User: An arginine stands among aromatic and aliphatic side chains at this site on the ancillary SecYEG translocon subunit from Pasteurellaceae.

The target is: MSYITEEQQVEELKSWWKENSKVIIATFILVVGGVLGWRYWQTHQINSRMATSNEYEQVVQAYLQNPQVNTEVLQKFVDENKDSSYAVFALFARAKSAVEQNNPALAESSFQQAVQISRDDNLRTIAALRLAELQVQQQNYDAAQTTLNNVSDNAWAGSKQQLIGDILLAKGEQQAARQAYQQALESANLNVSDRQLLQLKIDSLAQ

The starting minibinder is: MSFNPDRDILRAFGQGHRKNNPIAFELIERLADGDDEALDEFESKVDEGEFNAGEDFPDAFFDAYDRVKAEQ

Backbone model:
């Protein structure tokens, strides 16, 4: 019984392999192919995001060094990358440069385009808040209010109320401005520096 | 008007974590305000792997973070 078993066990293993090897090999190829395909896809996505990030840095660096020469390069990057948050980041960089160079029309256009193309709700809302801030600074209070009406997320209510207070103050409505600043201060989501600034504004408007 | 694009980028991503990771949200808000202690605390927590495994900090966030860190 057990003494013929080593040769019979080998023969049974060979026979089993002949009957099942096609399935085993096919399964192995599918698993290996699936793993390799998944790794190729993962590597492609990483390389694509790295390429967009690298292009962003080159375009923004060139723009900031010489904005007048590189205006079209930045806009082309934005137009080609509207699905990426890096397009919004490039628009923010242009808006900063425009503000520093006293070009409010370009800053406004840059923020408006950032609001239009942003896919991230929080990025879009920050772009809208900066647009409204610029519009207040340009004394365009009706435009600023229209922009702020599009800010509806309670997470940003404190920042919105701060700008509403600024509009009311500029219109000479000191008590309403103070109330708007108080509402902003009561927001749980306002950062530390904005809370300090709001408290100074409220104190300056006592009564 | 004065604004910092990279700090605003940090604020946008921080708000995305407000509900699910309020510790990260508060650290990022302090980072965006220029708080050096928050920067050290955030780096420590990243090194320890304590932030959400939902991969809530994409490459774009860390690009902005690195630029803000370099400004300080």
């Amino acid at each position: 019984m057990s003494y013929i078993t080593e040769e019979q066990q080998v023969e049974e293993l060979k026979s089993w392999w002949k009957e099942n090897s096609k399935v085993i090999i096919a399964t192995f190829i599918l698993v290996v192919g699936g793993v390799l395909g998944w790794r190729y896809w993962q590597t492609h996505q990483i390389n694509s995001r790295m390429a967009t990030s690298n292009e962003y840095e080159q375009v923004v660096q060139a723009y900031l060094q010489n904005p007048q020469v590189n205006t079209e390069v930045l806009q082309k990057f934005v137009d080609e990358n509207k699905d990426s948050s890096y397009a919004v980041f490039a628009l923010f960089a242009r808006a900063k440069s425009a503000v520093e160079q006293n070009n409010p029309a370009l800053a406004e256009s840059s923020f408006q385009q950032a609001v239009q193309i942003s896919r991230d709700d929080n990025l879009r809302t920050i772009a809208a808040l900066r647009l409204a801030e610029l519009q207040v600074q340009q004394q365009n209070y009706d435009a600023a209010q229209t922009t702020l009406n599009n800010v509806s997320d309670n997470a940003w209510a404190g920042s919105k109320q701060q700008l509403i207070g600024d509009i009311l103050l500029a219109k000479g409505e000191q008590q309403a401005a103070r109330q708007a600043y108080q509402q902003a201060l009561e927001s749980a989501n306002l950062n530390v520096s904005d809370r300090q600034l709001l408290q100074l504004k409220i104190d300056s408007l006592a009564q | 008007m004065s604004f910092n694009p990279d700090r605003d980028i940090l604020r946008a991503f921080g708000q995305g974590h407000r509900k699910n990771n309020p510790i990260a949200f508060e650290l990022i808000e302090r980072l965006a305000d220029g708080d050096d202690e928050a920067l050290d605390e955030f780096e420590s927590k990243v090194d320890e792997g304590e932030f959400n495994a939902g991969e809530d900090f994409p490459d774009a966030f860390f690009d902005a973070y690195d630029r803000v860190k370099a400004e300080q």

How do they meet?

Reply: The binder's Met1 and Phe3 lie against the target's Phe111 and that arginine, Arg130. Binder helix 1 runs across Phe92, Phe89, Leu123 and Trp156, while helix 4 meets Tyr86. All structures and binding effects here come from computation, not experiment.

User: Is the Phe3→Tyr/Phe13→Tyr/Ala60→Val variant worth pursuing for binding?

Reply: Not for binding; it is predicted to be about unchanged, so the starting design remains the baseline. Tyr3 adds the target's Phe92, and Tyr13 still rests on Phe89. Val60, in helix 4, reaches Tyr56 but loses a backbone hydrogen bond to Tyr86. Gains and losses may cancel.

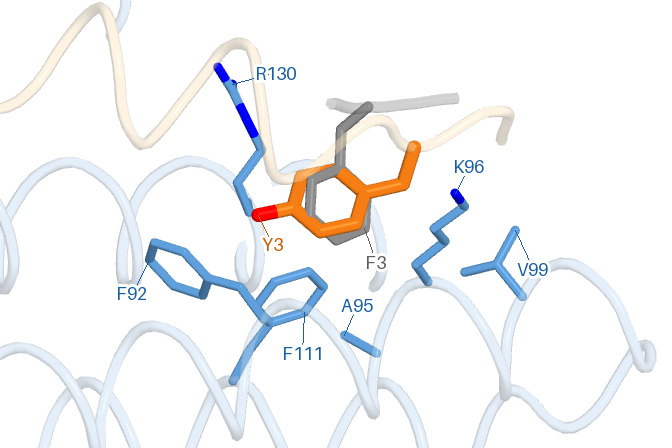
Phe3→Tyr near Phe92, Phe111 and Arg130, with the old side chain gray, the new one orange and target residues blue. Only one of the repeated predictions is pictured each time, with dashes for its possible hydrogen bonds; the text goes by what most predictions agree on, which may be fewer bonds.

User: State whether Phe3→Gln/Arg11→Phe/Arg18→Ile is favourable or unfavourable for binding.

Reply: Strongly unfavourable in the prediction, with no reliable placement of the binder. Arg11 and Arg18, on helix 1, make little useful contact in the baseline, whereas Phe3 lies against the target's Ala95, Lys96, Phe111 and Arg130. Losing that ring is a plausible cause.

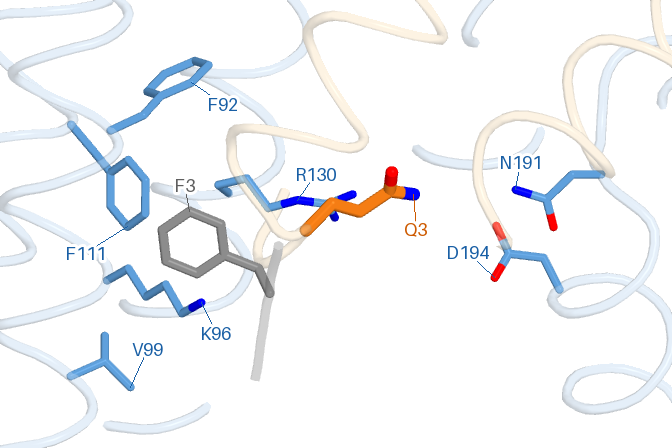
Phe3→Gln, overlaid on the earlier pose, near the target's Phe92, Phe111 and Arg130.

User: Does the Ala12→Val/Phe13→Tyr/Asp59→Leu/Arg67→Pro variant lose affinity for the target?

Reply: Yes, much predicted affinity is lost, and the pose becomes uncertain. Branched valine may fit poorly where Ala12 meets the target's Asn122 and Leu123. Asp59 and Arg67 only graze the target, but proline could disrupt their helix.

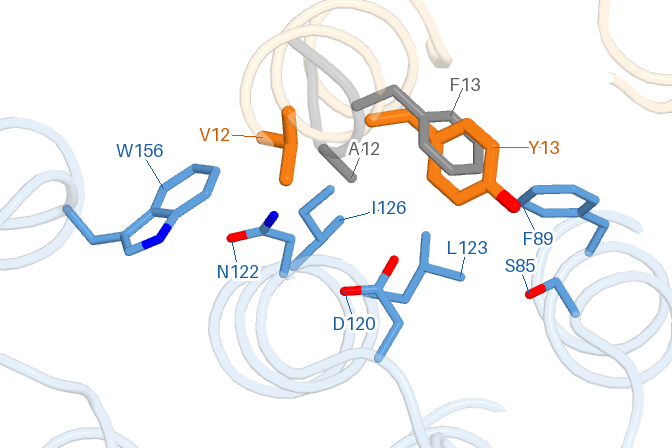
Phe13→Tyr/Ala12→Val near the target's Phe89, Asn122 and Leu123.

User: If we make Met1→Lys/Gly16→Asn, do we lose affinity?

Reply: Yes, modelled affinity falls sharply. Met1 lies on the target's Val99, Phe111 and Leu134, while Lys1 merely brushes Glu133. A charged tip probably suits that greasy patch badly. Asn16, in helix 1, hydrogen-bonds to Asp120 and Asn122 without rescuing the variant.

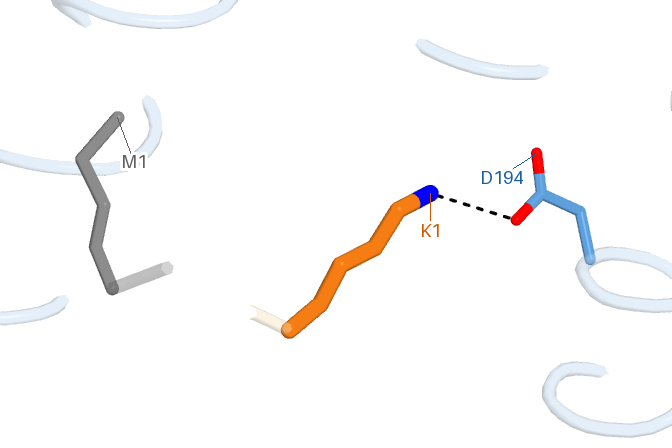
Met1→Lys, with the old binder overlaid on the new pose and the target's Asp194 shown.

User: Quick sanity check on Asp8→Leu/Gln15→Ile/Asp63→Thr: gain, loss, or wash?

Reply: A large predicted loss, with no dependable pose. The edits remove Asp8's salt bridge to the target's Arg130, Gln15's polar side chain beside Asn122 and Trp156, and Asp63, which hydrogen-bonds to Ser53 and Tyr86. Leucine cannot balance the arginine's charge, which may contribute.

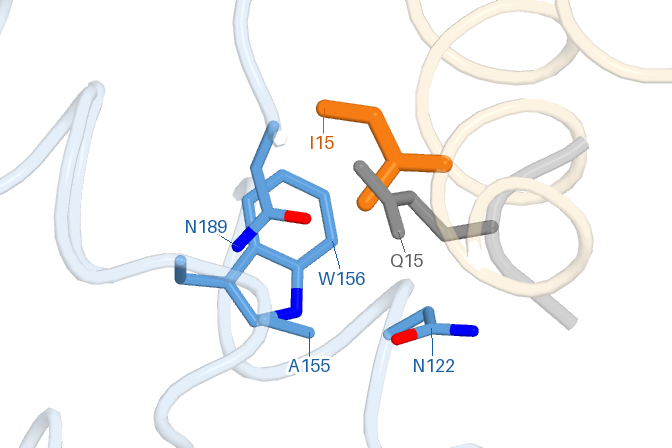
Gln15→Ile near the target's Asn122 and Trp156.

User: Would the binder bind better or worse after Phe3→Asn/Arg11→Asn/Arg67→Lys?

Reply: Much worse, the prediction says. The binder shifts, Asn3 only skims the target's Leu64 and Glu100, and Met1 leaves Val99 and Phe111. Asn11 has no lasting contact. Salt bridges from Lys67 to Glu57 and Asp59 to Arg49 apparently cannot replace the nonpolar packing.

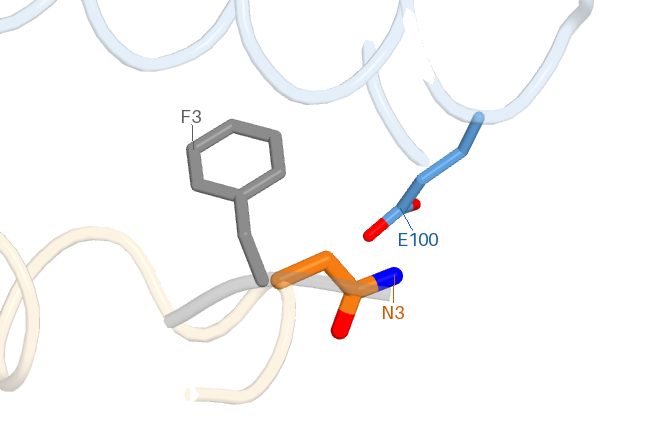
Phe3→Asn, with the old binder overlaid on the new pose and the target's Glu100 shown.

User: Is Ile9→Tyr/Arg18→Asp worth pursuing?

Reply: No, it is predicted to bind worse. Tyr9, in helix 1, keeps the target's Phe89 and adds Leu123, but the binder's Phe13 and Ala12 lose those same partners, so the ring may crowd its neighbours. Asp18 gives up a faint touch on Asn189.

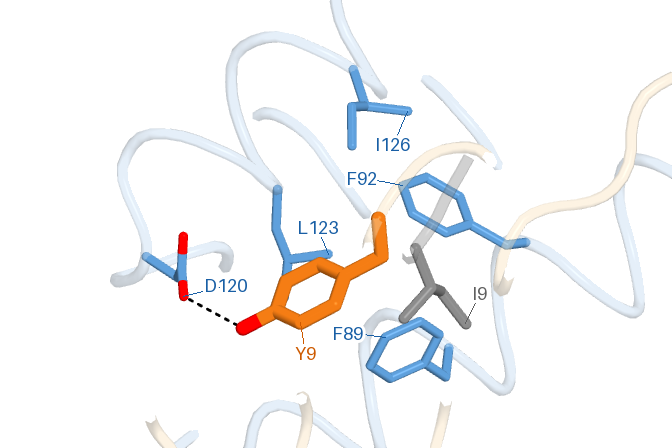
Ile9→Tyr near the target's Phe89 and Leu123.

User: Is Pro5→Ser/Ala12→Lys/Asp63→Ser favourable or unfavourable?

Reply: Very unfavourable as modelled, and no trustworthy pose emerges. Serine offers less nonpolar surface where Pro5 meets the target's Phe92 and Lys96. Lys12 could put a charge against Leu123, and Ser63 may not reach Asp63's hydrogen-bond partners. Any of these could matter.

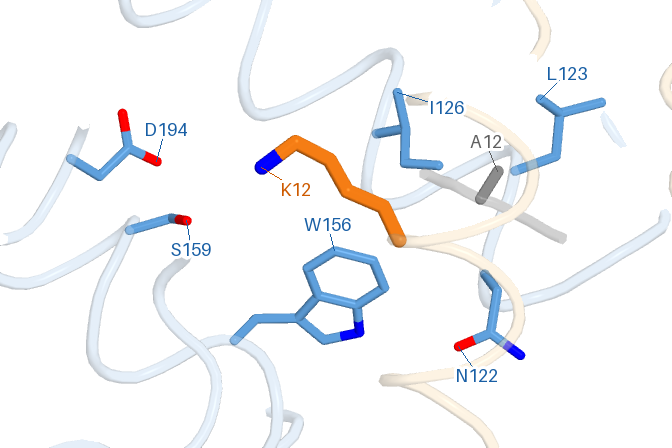
Ala12→Lys near the target's Asn122, Leu123 and Ile126.

User: Does Arg11→Gln/Ala12→Gly/Glu29→Leu lose affinity?

Reply: Yes, the computed loss is large. Gln11 removes a like charge near the target's Arg130, but Gly12 loses alanine's packing on Asn122 and Leu123, and glycine can loosen a helix. Leu29, in helix 2, hardly reaches Asn191, and the binder's Ala60 comes off Tyr86.

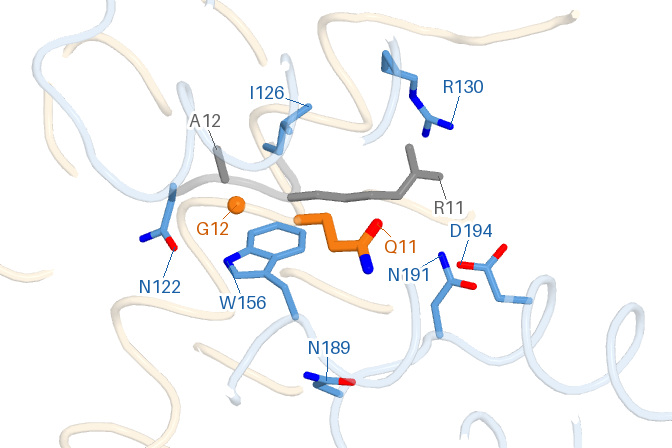
Ala12→Gly/Arg11→Gln near the target's Asn122, Ile126 and Arg130.

User: If we make Phe3→His/Ile9→Leu/Asp63→Glu, do we lose affinity?

Reply: Yes, expected affinity drops steeply, and the binder has no convincing placement. Histidine is smaller and more polar than the ring meeting the target's Phe111. Leu9 changes the shape facing Phe89, and Glu63 keeps a negative charge near Glu57. The cause is unresolved.

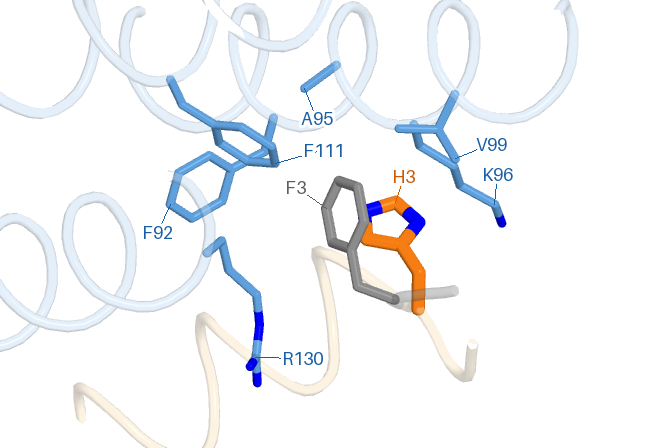
Phe3→His, overlaid on the earlier pose, near the target's Lys96, Phe111 and Arg130.

User: Phe3→Tyr/Ala12→Tyr: gain, loss, or wash?

Reply: A predicted gain, and this becomes the baseline. Tyr3 again adds the target's Phe92, although Met1 loses some packing. Tyr12 keeps Asn122 and Leu123, reaches Phe89 and hydrogen-bonds to Asp120. A ring with a polar tip seems suited to that mixed surface. Tyr3 also appears in the neutral first step, which hints at Tyr12 without isolating it.

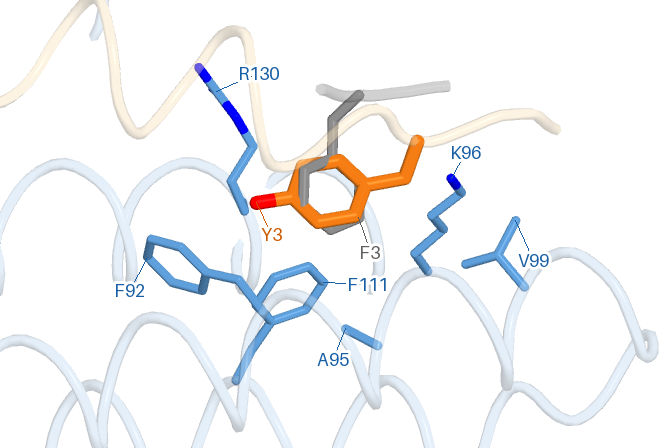
Phe3→Tyr near the target's Phe92, Lys96 and Phe111.

User: Would it bind better or worse after Gln15→Ala/Phe25→Tyr/Ala53→Glu?

Reply: Better, by prediction, so these edits join the baseline. Ala15 still meets the target's Asn122 and Trp156, and adds a backbone hydrogen bond to Asn122. The binder's Arg18 now pairs with Asp153 and bonds to Asn122, perhaps because alanine leaves room. Tyr25, in helix 2, only brushes Ala155, and loop residue Glu53 stays clear.

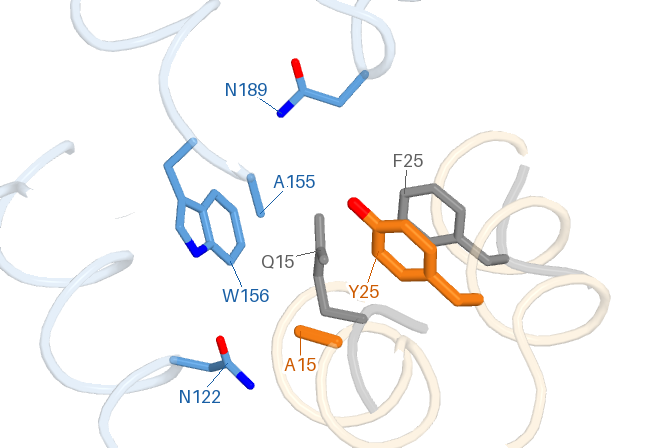
Gln15→Ala/Phe25→Tyr near the target's Asn122, Ala155 and Trp156.

User: Is Ser2→His/Arg7→Ala/Phe62→Trp/Glu71→Gln worth pursuing?

Reply: Yes, it is predicted to bind better and becomes the baseline. None of the new side chains holds a contact with the target, so the edits have no direct explanation. Elsewhere, the binder's Met1 regains Phe111 and Pro5 reaches Ala93, while Ala15 loses its hydrogen bond.

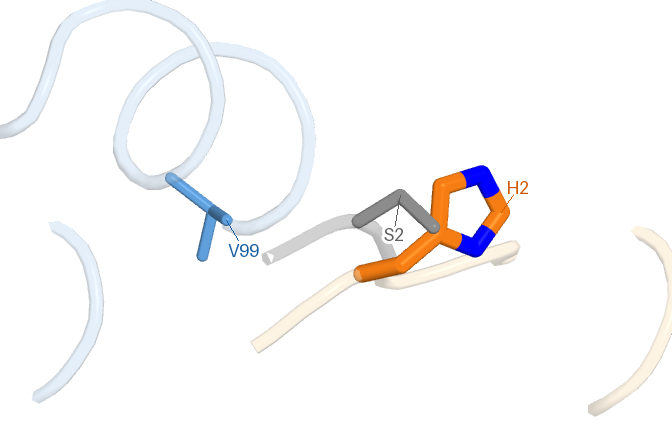
Ser2→His near the target's Val99.

User: State whether Ile9→Gln/Tyr12→Ala/Ala15→Tyr is favourable or unfavourable.

Reply: Heavily unfavourable in the model, so the baseline stands. Tyr15 spreads over the target's Asp153, Ala155 and Trp156 and hydrogen-bonds to Asp153. However, Ala12 gives up Phe89 and Asp120, and Gln9 sets a polar group against Phe89. Covering Phe89 well may matter more than those additions.

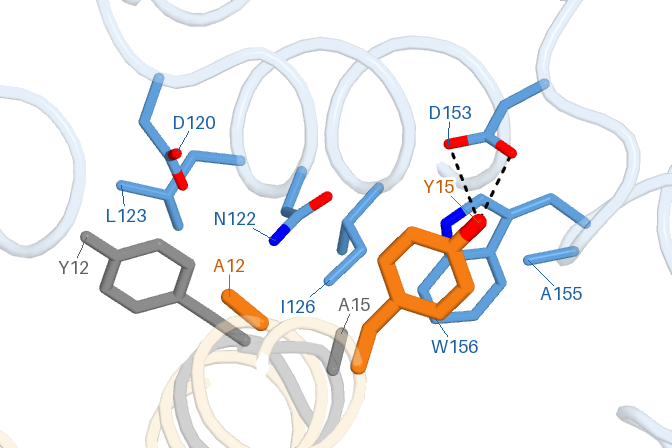
Tyr12→Ala/Ala15→Tyr near the target's Asp120, Leu123, Asp153 and Trp156.

User: Does Tyr3→Arg/Tyr12→Ser lose affinity?

Reply: Yes, predicted affinity falls greatly, with no credible pose, and neither edit is kept. Arg3 would bring positive charge beside the target's Lys96 and Arg130. Ser12 is probably too short to span Phe89, Asp120 and Leu123.

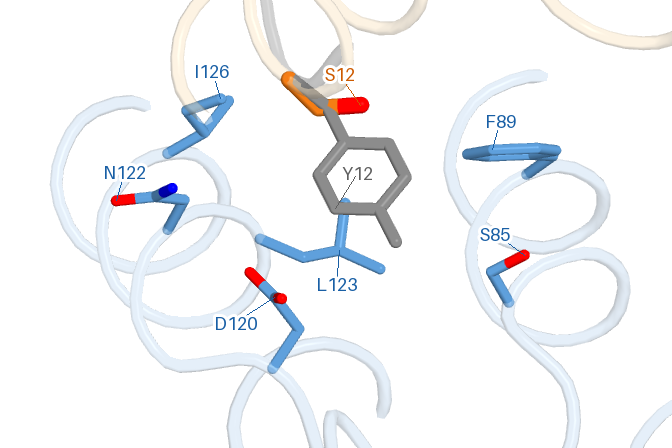
Tyr12→Ser, overlaid on the earlier pose, near the target's Phe89, Asp120 and Leu123.

User: Which design comes out best, and what does this target want?

Reply: The design from step thirteen is predicted to bind far better than the start, with a confidently modelled interface.

Its sequence is: MHYNPDADILRYFGAGHRKNNPIAYELIERLADGDDEALDEFESKVDEGEFNEGEDFPDAFWDAYDRVKAQQ

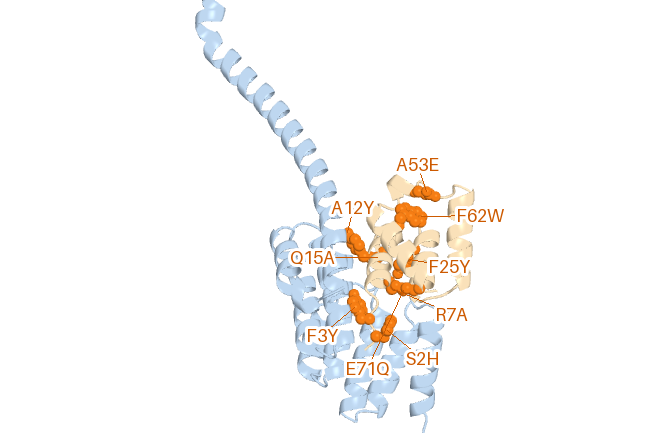
The final complex, with the target pale blue, the binder pale orange and side chains that differ from the start as orange spheres.

The predictions favor nonpolar packing from the binder's N-terminal loop and helix 1. That means methionine at position 1 against the target's Phe111 and Leu134, tyrosine or phenylalanine at 3, and proline at 5 against Phe92. Binder Asp8 balances Arg130, while Ile9, Tyr12 and Phe13 cover Phe89, with Tyr12 extending to Asp120 and Leu123. Alanine suffices at 15 beside Trp156, and helix 4 adds Ala60 on Tyr86 and Arg67 paired with Glu57.

They disfavor lysine at binder position 1, small polar or charged residues at 3, removing the acid at 8, replacing Ile9, and valine, lysine, glycine or serine at 12. Since every step combines edits, each single-position preference remains an inference.